# Reshaping a Nanobody Interface on a Helical Target

The target is a DUF3630 family protein from Fodinibius, and the binder is a nanobody.

Target sequence: MKNTNTVLIQKDNLCIEQCSCCDNIHLMYQSLLLKFTPESFADFEAALSKLDFENRAITFGDGTDKMLINTPQKEIQLCFTKKEFELLRQSLKEALLMLEVSHILYG

Starting nanobody sequence: EVQLVESGGGLVQAGGSLRLSCAASGSISNVKMMGWYRQAPGKQRVVVASITSVGSTFYSNSVKGRFTISRDNAKNTVYLQMNSLKPEDTAVYYCWLYFASKVLYWGQGTQVTVSS

The predicted pose of the binder on its target:
């Protein structure tokens, strides 16, 4: 089956692609499939770039430290360890760079 | 203005290896992302590998596990090590550099031909 999406970032359990049909961006990470417009993707990256794990993390009853990130659906929050948050934040930044390069190369 | 010259292409049998080099005429220390794309006759450009200023790498699914991108900032050079080559890898390979100024440069390319 032929994949027509443009891959922006591909790591172990994380993939970010741009759909050729509508320019929307799909973030696949663990159990999550998050969908964005190009504008909302940039807003999400900008929001995560402002966060500091040490200042925002909470300690759960099992002793683990995790960061909660709100979604537009109030009943759903994203919950990440430090390693997961840093991978996500860095991957969003790199995806934006690749999106810029791809726009120039594929135009 | 930066000039990029690719080298290391050639004819190789399937299963063989090549190492491509991309020499930049200026410093690559201010480069946000660098990489390689390839274009086969009648086909679209395909980015095959990239590396960011912090060392994070990307590989297309078709080359993952077989190709390795690297850089040497002291020599202003980007490399692509290509192993386990397949006839499907036949293309002109171009390196590219994306600067903080949002300017993209690419070279004239080097031909890679993989015979079966």
């Amino acid at each position: 089956m032929k994949n027509t999406n443009t891959v922006l970032i591909q790591k172990d359990n994380l993939c970010i692609e741009q759909c050729s049909c509508c320019d929307n961006i799909h973030l696949m990470y663990q159990s999550l499939l998050l969908k964005f417009t190009p504008e909302s993707f940039a807003d999400f990256e900008a929001a995560l770039s402002k966060l500091d794990f040490e200042n925002r993390a909470i300690t759960f009853g099992d002793g683990t430290d995790k960061m909660l990130i709100n979604t537009p659906q109030k009943e759903i929050q994203l919950c990440f360890t430090k390693k997961e948050f840093e991978l996500l934040r860095q991957s969003l930044k790199e995806a934006l760079l690749m999106l810029e390069v791809s726009h120039i190369l594929y135009g | 203005e930066v000039q990029l010259v690719e080298s290391g292409g050639g004819l190789v049998q399937a299963g063989g290896s090549l190492r491509l080099s991309c020499a930049a005429s200026g410093s690559i220390s201010n480069v946000k992302m660098m990489g390689w794309y390839r274009q086969a006759p009648g086909k679209q450009r395909v980015v095959v590998a990239s590396i960011t200023s912090v060392g994070s790498t990307f590989y297309s699914n078709s080359v993952k596990g077989r190709f390795t991108i690297s850089r040497d900032n002291a020599k202003n050079t980007v490399y692509l090590q290509m192993n386990s080559l397949k006839p499907e890898d036949t293309a002109v390979y171009y390196c590219w550099l994306y600067f903080a100024s949002k300017v993209l440069y690419w070279g004239q390319g080097t031909q890679v031909t993989v015979s079966s």

Residues are numbered sequentially along each chain as shown, so the nanobody numbers do not follow an antibody scheme. The structures and the binding effects here are computed, not measured, and either could be wrong.

The site is mostly helical. Target residues L97, M98, V101, I104 and L105 offer a greasy surface, with Q90, K93, E94 and E100 supplying polar and charged groups and Y106 at one end. Strand residues, among them V7 and L8, form a second edge. The starting nanobody meets this surface with all three CDRs and part of its framework. In CDR3, for instance, binder Y98 lies against the helix and hydrogen-bonds to target E100, while binder K102 forms a salt bridge with the same glutamate.

Each round tests one or more mutations on the template, the best design so far. A mutation enters the template only if the new design is predicted to bind better.

## Round 1: M33P

M33P seems to diminish affinity, and the predicted drop is large. Binder M33, in CDR1, rests on target L97 and M98 in the template. With proline the model gives no reliable placement, so no replacement contacts can be described. A likely reason is that proline is smaller and more rigid than methionine, and so a poorer cover for these two side chains. The template is unchanged.

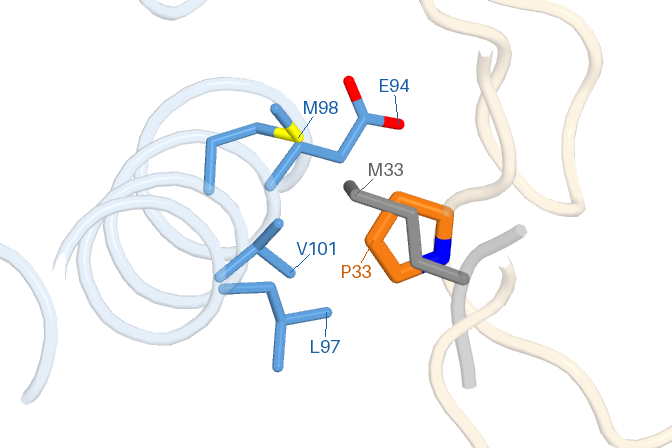
M33P in CDR1, with the old side chain in gray, the new one in orange and target residues E94, L97, M98 and V101 in blue. Dashes in these pictures mark polar contacts in a single prediction; some don't hold up in repeat predictions, and the text doesn't count them.

## Round 2: T52Q + F58V + L104K

The T52Q + F58V + L104K variant is likely to bind the target less avidly than the template. In the template, binder T52 (CDR2) touches target E94, F58 (CDR2) covers V7, I9 and Q10, and L104 (CDR3) sits among V101, I104 and L105. None of the three new side chains can be placed with confidence. Putting lysine's charge into the greasy patch around L104 may contribute, but the round cannot divide the loss among its mutations. None is kept.

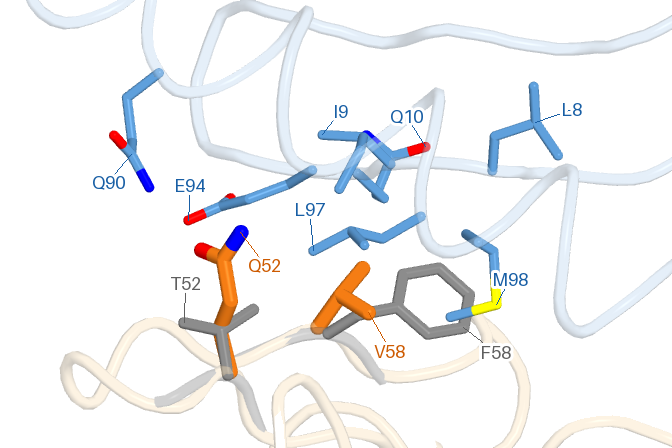
T52Q and F58V laid onto the earlier design's pose, near target residues L8, I9, Q10, Q90, E94, L97 and M98.

## Round 3: W96L

As I read the prediction, W96L is a loss for binding. Binder W96 is a CDR3 residue whose broad aromatic ring lies on target V101. Leucine is also hydrophobic, yet its pose is too uncertain to show what contact survives. Since greasiness is retained, the loss probably reflects leucine's smaller, non-aromatic side chain. W96 stays.

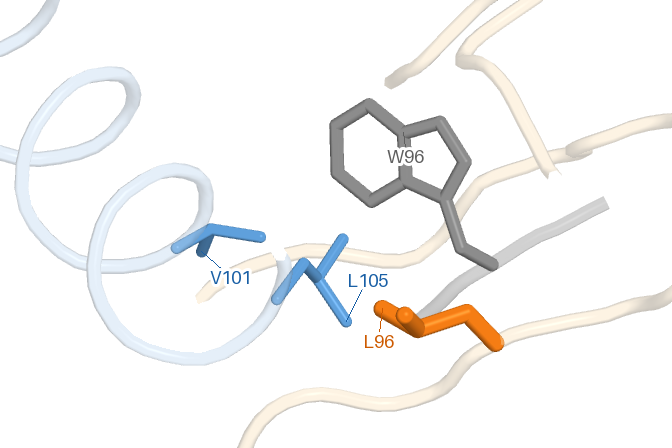
W96L in CDR3, beside target residues V101 and L105.

## Round 4: M33P + V54G

M33P + V54G seems to diminish affinity. Proline returns at binder position 33, again in place of the methionine that covers target L97 and M98. Binder V54, in CDR2, is only marginally in contact with target Q90 and E94, and glycine removes its side chain altogether. The variant's interface is not reliably modelled. M33P was already predicted to be harmful alone, so it may account for the loss here; the effect of V54G remains unknown. Both mutations are dropped.

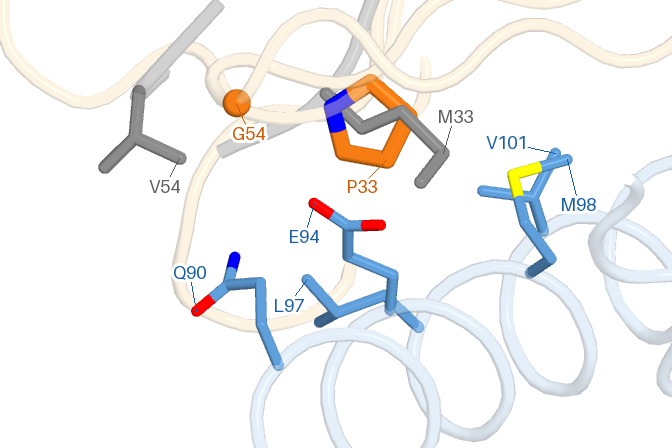
M33P and V54G, with target residues Q90, E94, L97, M98 and V101.

## Round 5: F58V + W96V

The F58V + W96V variant is likely to bind the target far less avidly than the template. Two aromatic residues go at once: binder F58, which covers target V7, I9 and Q10 from CDR2, and binder W96, which covers V101 from CDR3. The new contacts cannot be read with confidence. Valine is much smaller than either ring, so lost surface coverage is a reasonable inference, though the two positions are not separated. The template keeps F58 and W96.

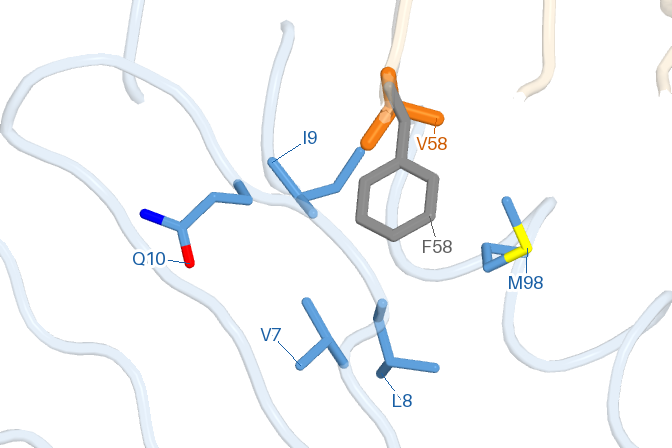
F58V laid onto the earlier design's pose, near target residues V7, L8, I9, Q10 and M98.

## Round 6: K32E + F58W

On these predictions, I see K32E + F58W as a gain for binding. Binder K32, in CDR1, has only a glancing contact with target L97. Glutamate there packs against L97 and forms a salt bridge with target K93, a natural pairing of opposite charges. At position 58, phenylalanine's contacts with V7, I9 and Q10 give way to tryptophan's packing on M98 and a side-chain hydrogen bond to the backbone of V7. The gain belongs to the pair, since neither mutation is tested alone. Both E32 and W58 enter the template.

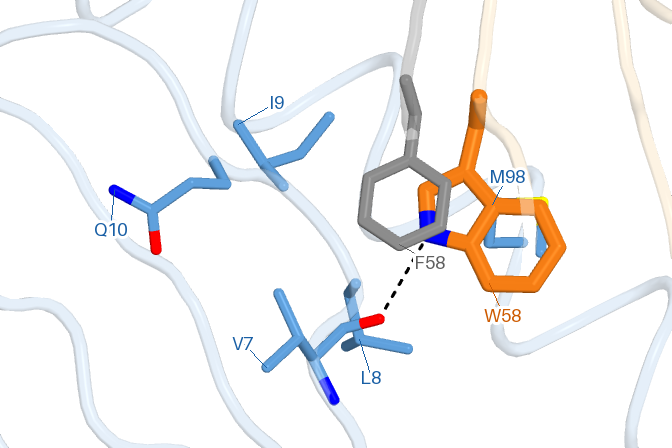
F58W in CDR2, with target residues V7, L8, I9, Q10 and M98.

## Round 7: L104D

L104D seems to diminish affinity, by a large predicted margin. Binder L104, in CDR3, packs on target I104 and L105 in the current template. Aspartate has no dependable modelled pose. The chemistry suggests a simple explanation: a charged side chain is poorly suited to a pocket lined by isoleucine and leucine. L104 remains.

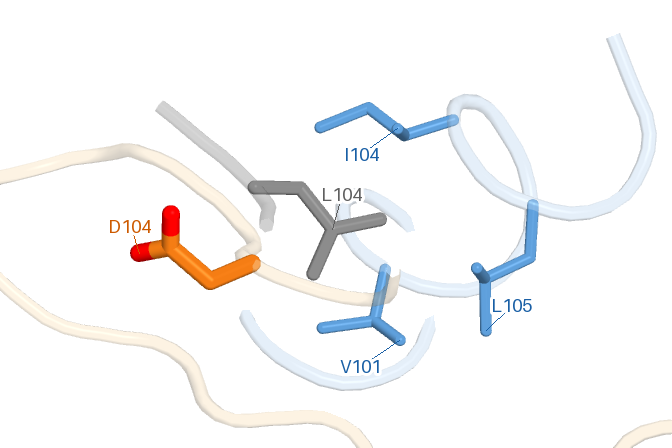
L104D in CDR3, with target residues V101, I104 and L105.

## Round 8: Y98L

The Y98L variant is likely to bind the target less avidly than the template. Binder Y98 packs on target L97, E100, V101 and I104 and hydrogen-bonds to E100. Leucine still covers L97, E100 and V101, but the contact with I104 and the hydrogen bond are gone. The salt bridge between binder K102 and target E100 disappears as well, while binder R45 gains packing on L105. Leucine cannot replace tyrosine's polar hydroxyl, which plausibly explains part of the loss. Y98 stays.

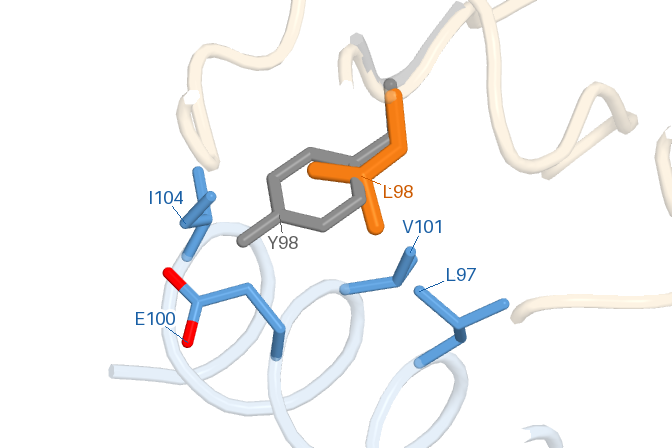
Y98L in CDR3, with target residues L97, E100, V101 and I104.

## Round 9: L104A

On the computed evidence, I take L104A to be a large loss for binding. Alanine keeps binder position 104 nonpolar, and it still touches target I104, but contact with L105 is lost. Here the likely problem is size: the short side chain leaves part of the greasy surface uncovered. The template keeps L104.

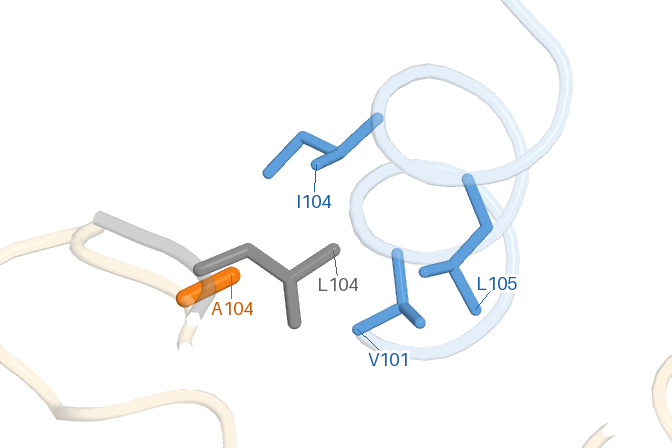
L104A in CDR3, with target residues V101, I104 and L105.

## Round 10: W58S

W58S seems to leave affinity intact, according to the prediction. Binder W58's packing on target M98 and its hydrogen bond to the backbone of V7 are replaced by a serine hydrogen bond to the backbone of Q10. Elsewhere, the binder's E32 loses its salt bridge with K93, while M33 gains contact with E94, S56 hydrogen-bonds to K11, and W96 reaches M98. These gains may offset the losses, which would explain the near-even result. With no predicted improvement, W58 is retained.

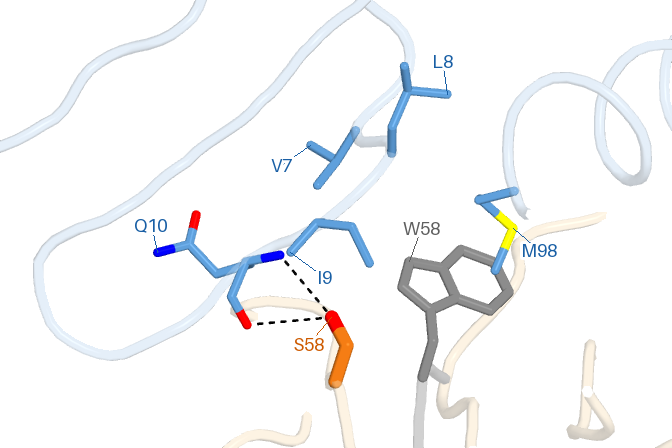
W58S in CDR2, with target residues V7, L8, I9, Q10 and M98.

## Round 11: M33L + S50E + W96Y

The M33L + S50E + W96Y variant is likely to bind the target more avidly than the template. Leucine at binder position 33 keeps methionine's contacts with target L97 and M98 and adds V101. Tyrosine at 96 retains the tryptophan's packing on V101 and L105. Binder position 50, in CDR2, stays peripheral, with E50 just grazing M98 and V101. The wider contact of L33 is the clearest visible change, but the contacts do not establish which mutation drives the gain. All three join the template.

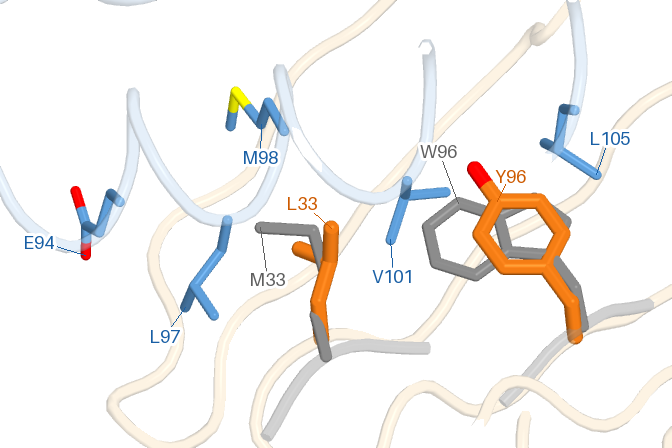
M33L and W96Y, with target residues E94, L97, M98, V101 and L105.

## Round 12: T52H

My reading of the prediction is that T52H is a gain for binding. Binder T52 both packs on target E94 and hydrogen-bonds to it. Histidine gives up the hydrogen bond but keeps the packing and extends it to M98. Its larger aromatic side chain probably makes up for the lost polar contact by covering more of the helix. H52 enters the template.

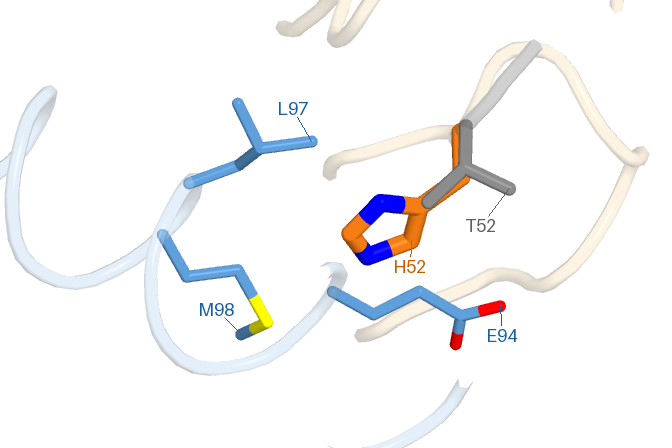
T52H in CDR2, with target residues E94, L97 and M98.

## Round 13: L33I + S56E

L33I + S56E seems to diminish affinity, with a large predicted effect. Binder L33 packs on target L97, M98 and V101, while S56, in CDR2, hydrogen-bonds to E94. Neither replacement has a trustworthy pose. Glutamate at 56 would bring a negative charge towards the target's own glutamate, a plausible source of repulsion, but L33I may matter too. Both original residues stay.

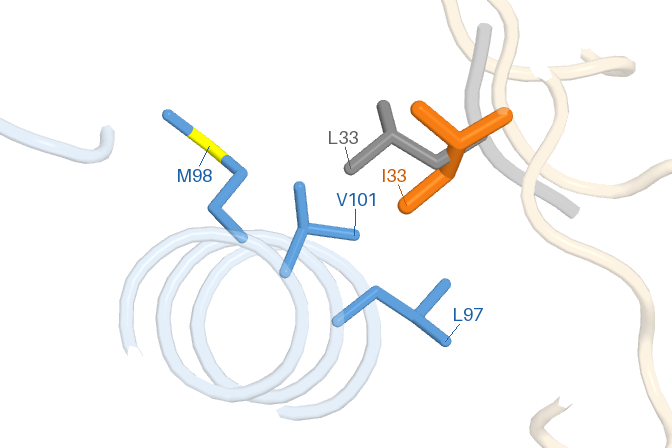
L33I laid onto the earlier design's pose, with target residues L97, M98 and V101.

## Round 14: E50S + H52Y + Y98E

The E50S + H52Y + Y98E variant is likely to bind the target far less avidly than the template. Binder E50 is peripheral, H52 packs on target E94 and M98, and Y98 combines broad packing with a hydrogen bond to E100. The variant's contacts are unresolved. Y98E is a strong suspect, because it replaces an aromatic ring with a negative charge near target E100, but the three effects cannot be separated. None is carried forward.

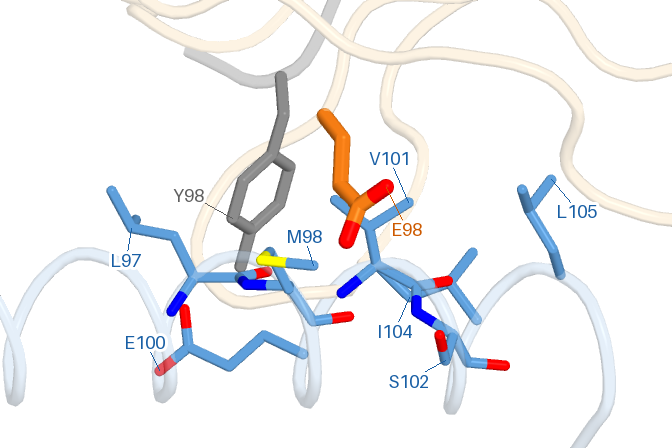
Y98E laid onto the earlier design's pose, with target residues L97, M98, E100, V101, S102, I104 and L105.

## Round 15: Y98V

From the model, I judge Y98V to be a large loss for binding. Valine leaves only faint contact with target L97 and V101, in place of tyrosine's packing on L97, E100, V101 and I104 and its hydrogen bond to E100. Binder E32 also loses its packing on L97, and binder L104 its packing on L105. Valine is probably too small to fill the space tyrosine occupies. Y98 remains.

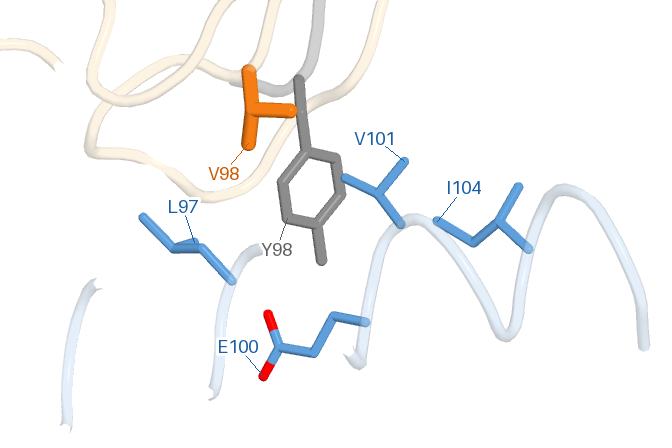
Y98V in CDR3, with target residues L97, E100, V101 and I104.

## Round 16: L33G + S56T

L33G + S56T seems to diminish affinity, again by a large predicted margin. Glycine removes the side chain that covers target L97, M98 and V101. Threonine at binder position 56 retains a hydroxyl, as in the serine that hydrogen-bonds to E94, but is bulkier. The new interface cannot be modelled reliably. Loss of the leucine side chain is the simpler explanation, though S56T is not tested separately. The template is unchanged.

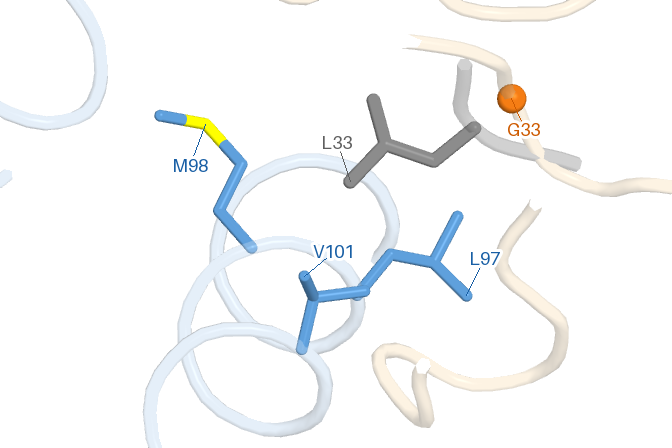
L33G laid onto the earlier design's pose, with target residues L97, M98 and V101.

## The final design

The best design is the template from Round 12, carrying K32E + M33L + S50E + T52H + F58W + W96Y. It is predicted to bind far better than the starting nanobody.

Final nanobody sequence: EVQLVESGGGLVQAGGSLRLSCAASGSISNVELMGWYRQAPGKQRVVVAEIHSVGSTWYSNSVKGRFTISRDNAKNTVYLQMNSLKPEDTAVYYCYLYFASKVLYWGQGTQVTVSS

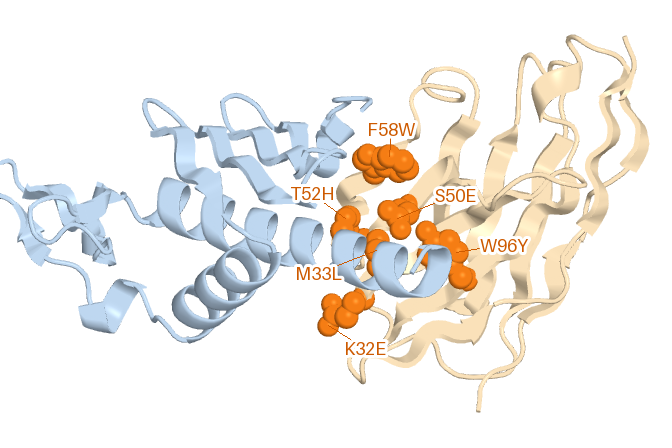
The whole final complex, with the target in pale blue, the binder in pale orange and the side chains that differ from the start as orange spheres.

## What this target wants from a binder

The predictions favor a greasy core framed by well-placed polar contacts. In CDR3, binder position 104 needs a leucine-sized hydrophobic side chain against target I104 and L105: alanine and aspartate each look very costly alone. Position 98 favors tyrosine, which joins broad packing to a hydrogen bond with E100; leucine and valine both fall short. Position 96 appears to suit a large aromatic residue over V101, since leucine alone is predicted to be worse, while tyrosine is accepted within a winning combination.

In CDR1, leucine at position 33 covers L97, M98 and V101. Proline is best avoided there, and isoleucine and glycine are doubtful, having been tested only alongside changes at 56. Glutamate at 32 suits target K93, though its benefit was never isolated.

In CDR2, histidine at 52 is favored for its reach across E94 and M98. Serine at 56 is a sensible choice for its hydrogen bond to E94, with the alternatives not tested alone. Position 58 is more tolerant, since tryptophan and serine come out about even. Position 50 sits at the margin, and its role remains unclear.

Above all, the predictions argue against shrinking the side chains at 98 and 104 or placing a negative charge in the greasy patch at 104. Extra acids facing E94 or E100 also look risky, though that caution rests on combined mutations.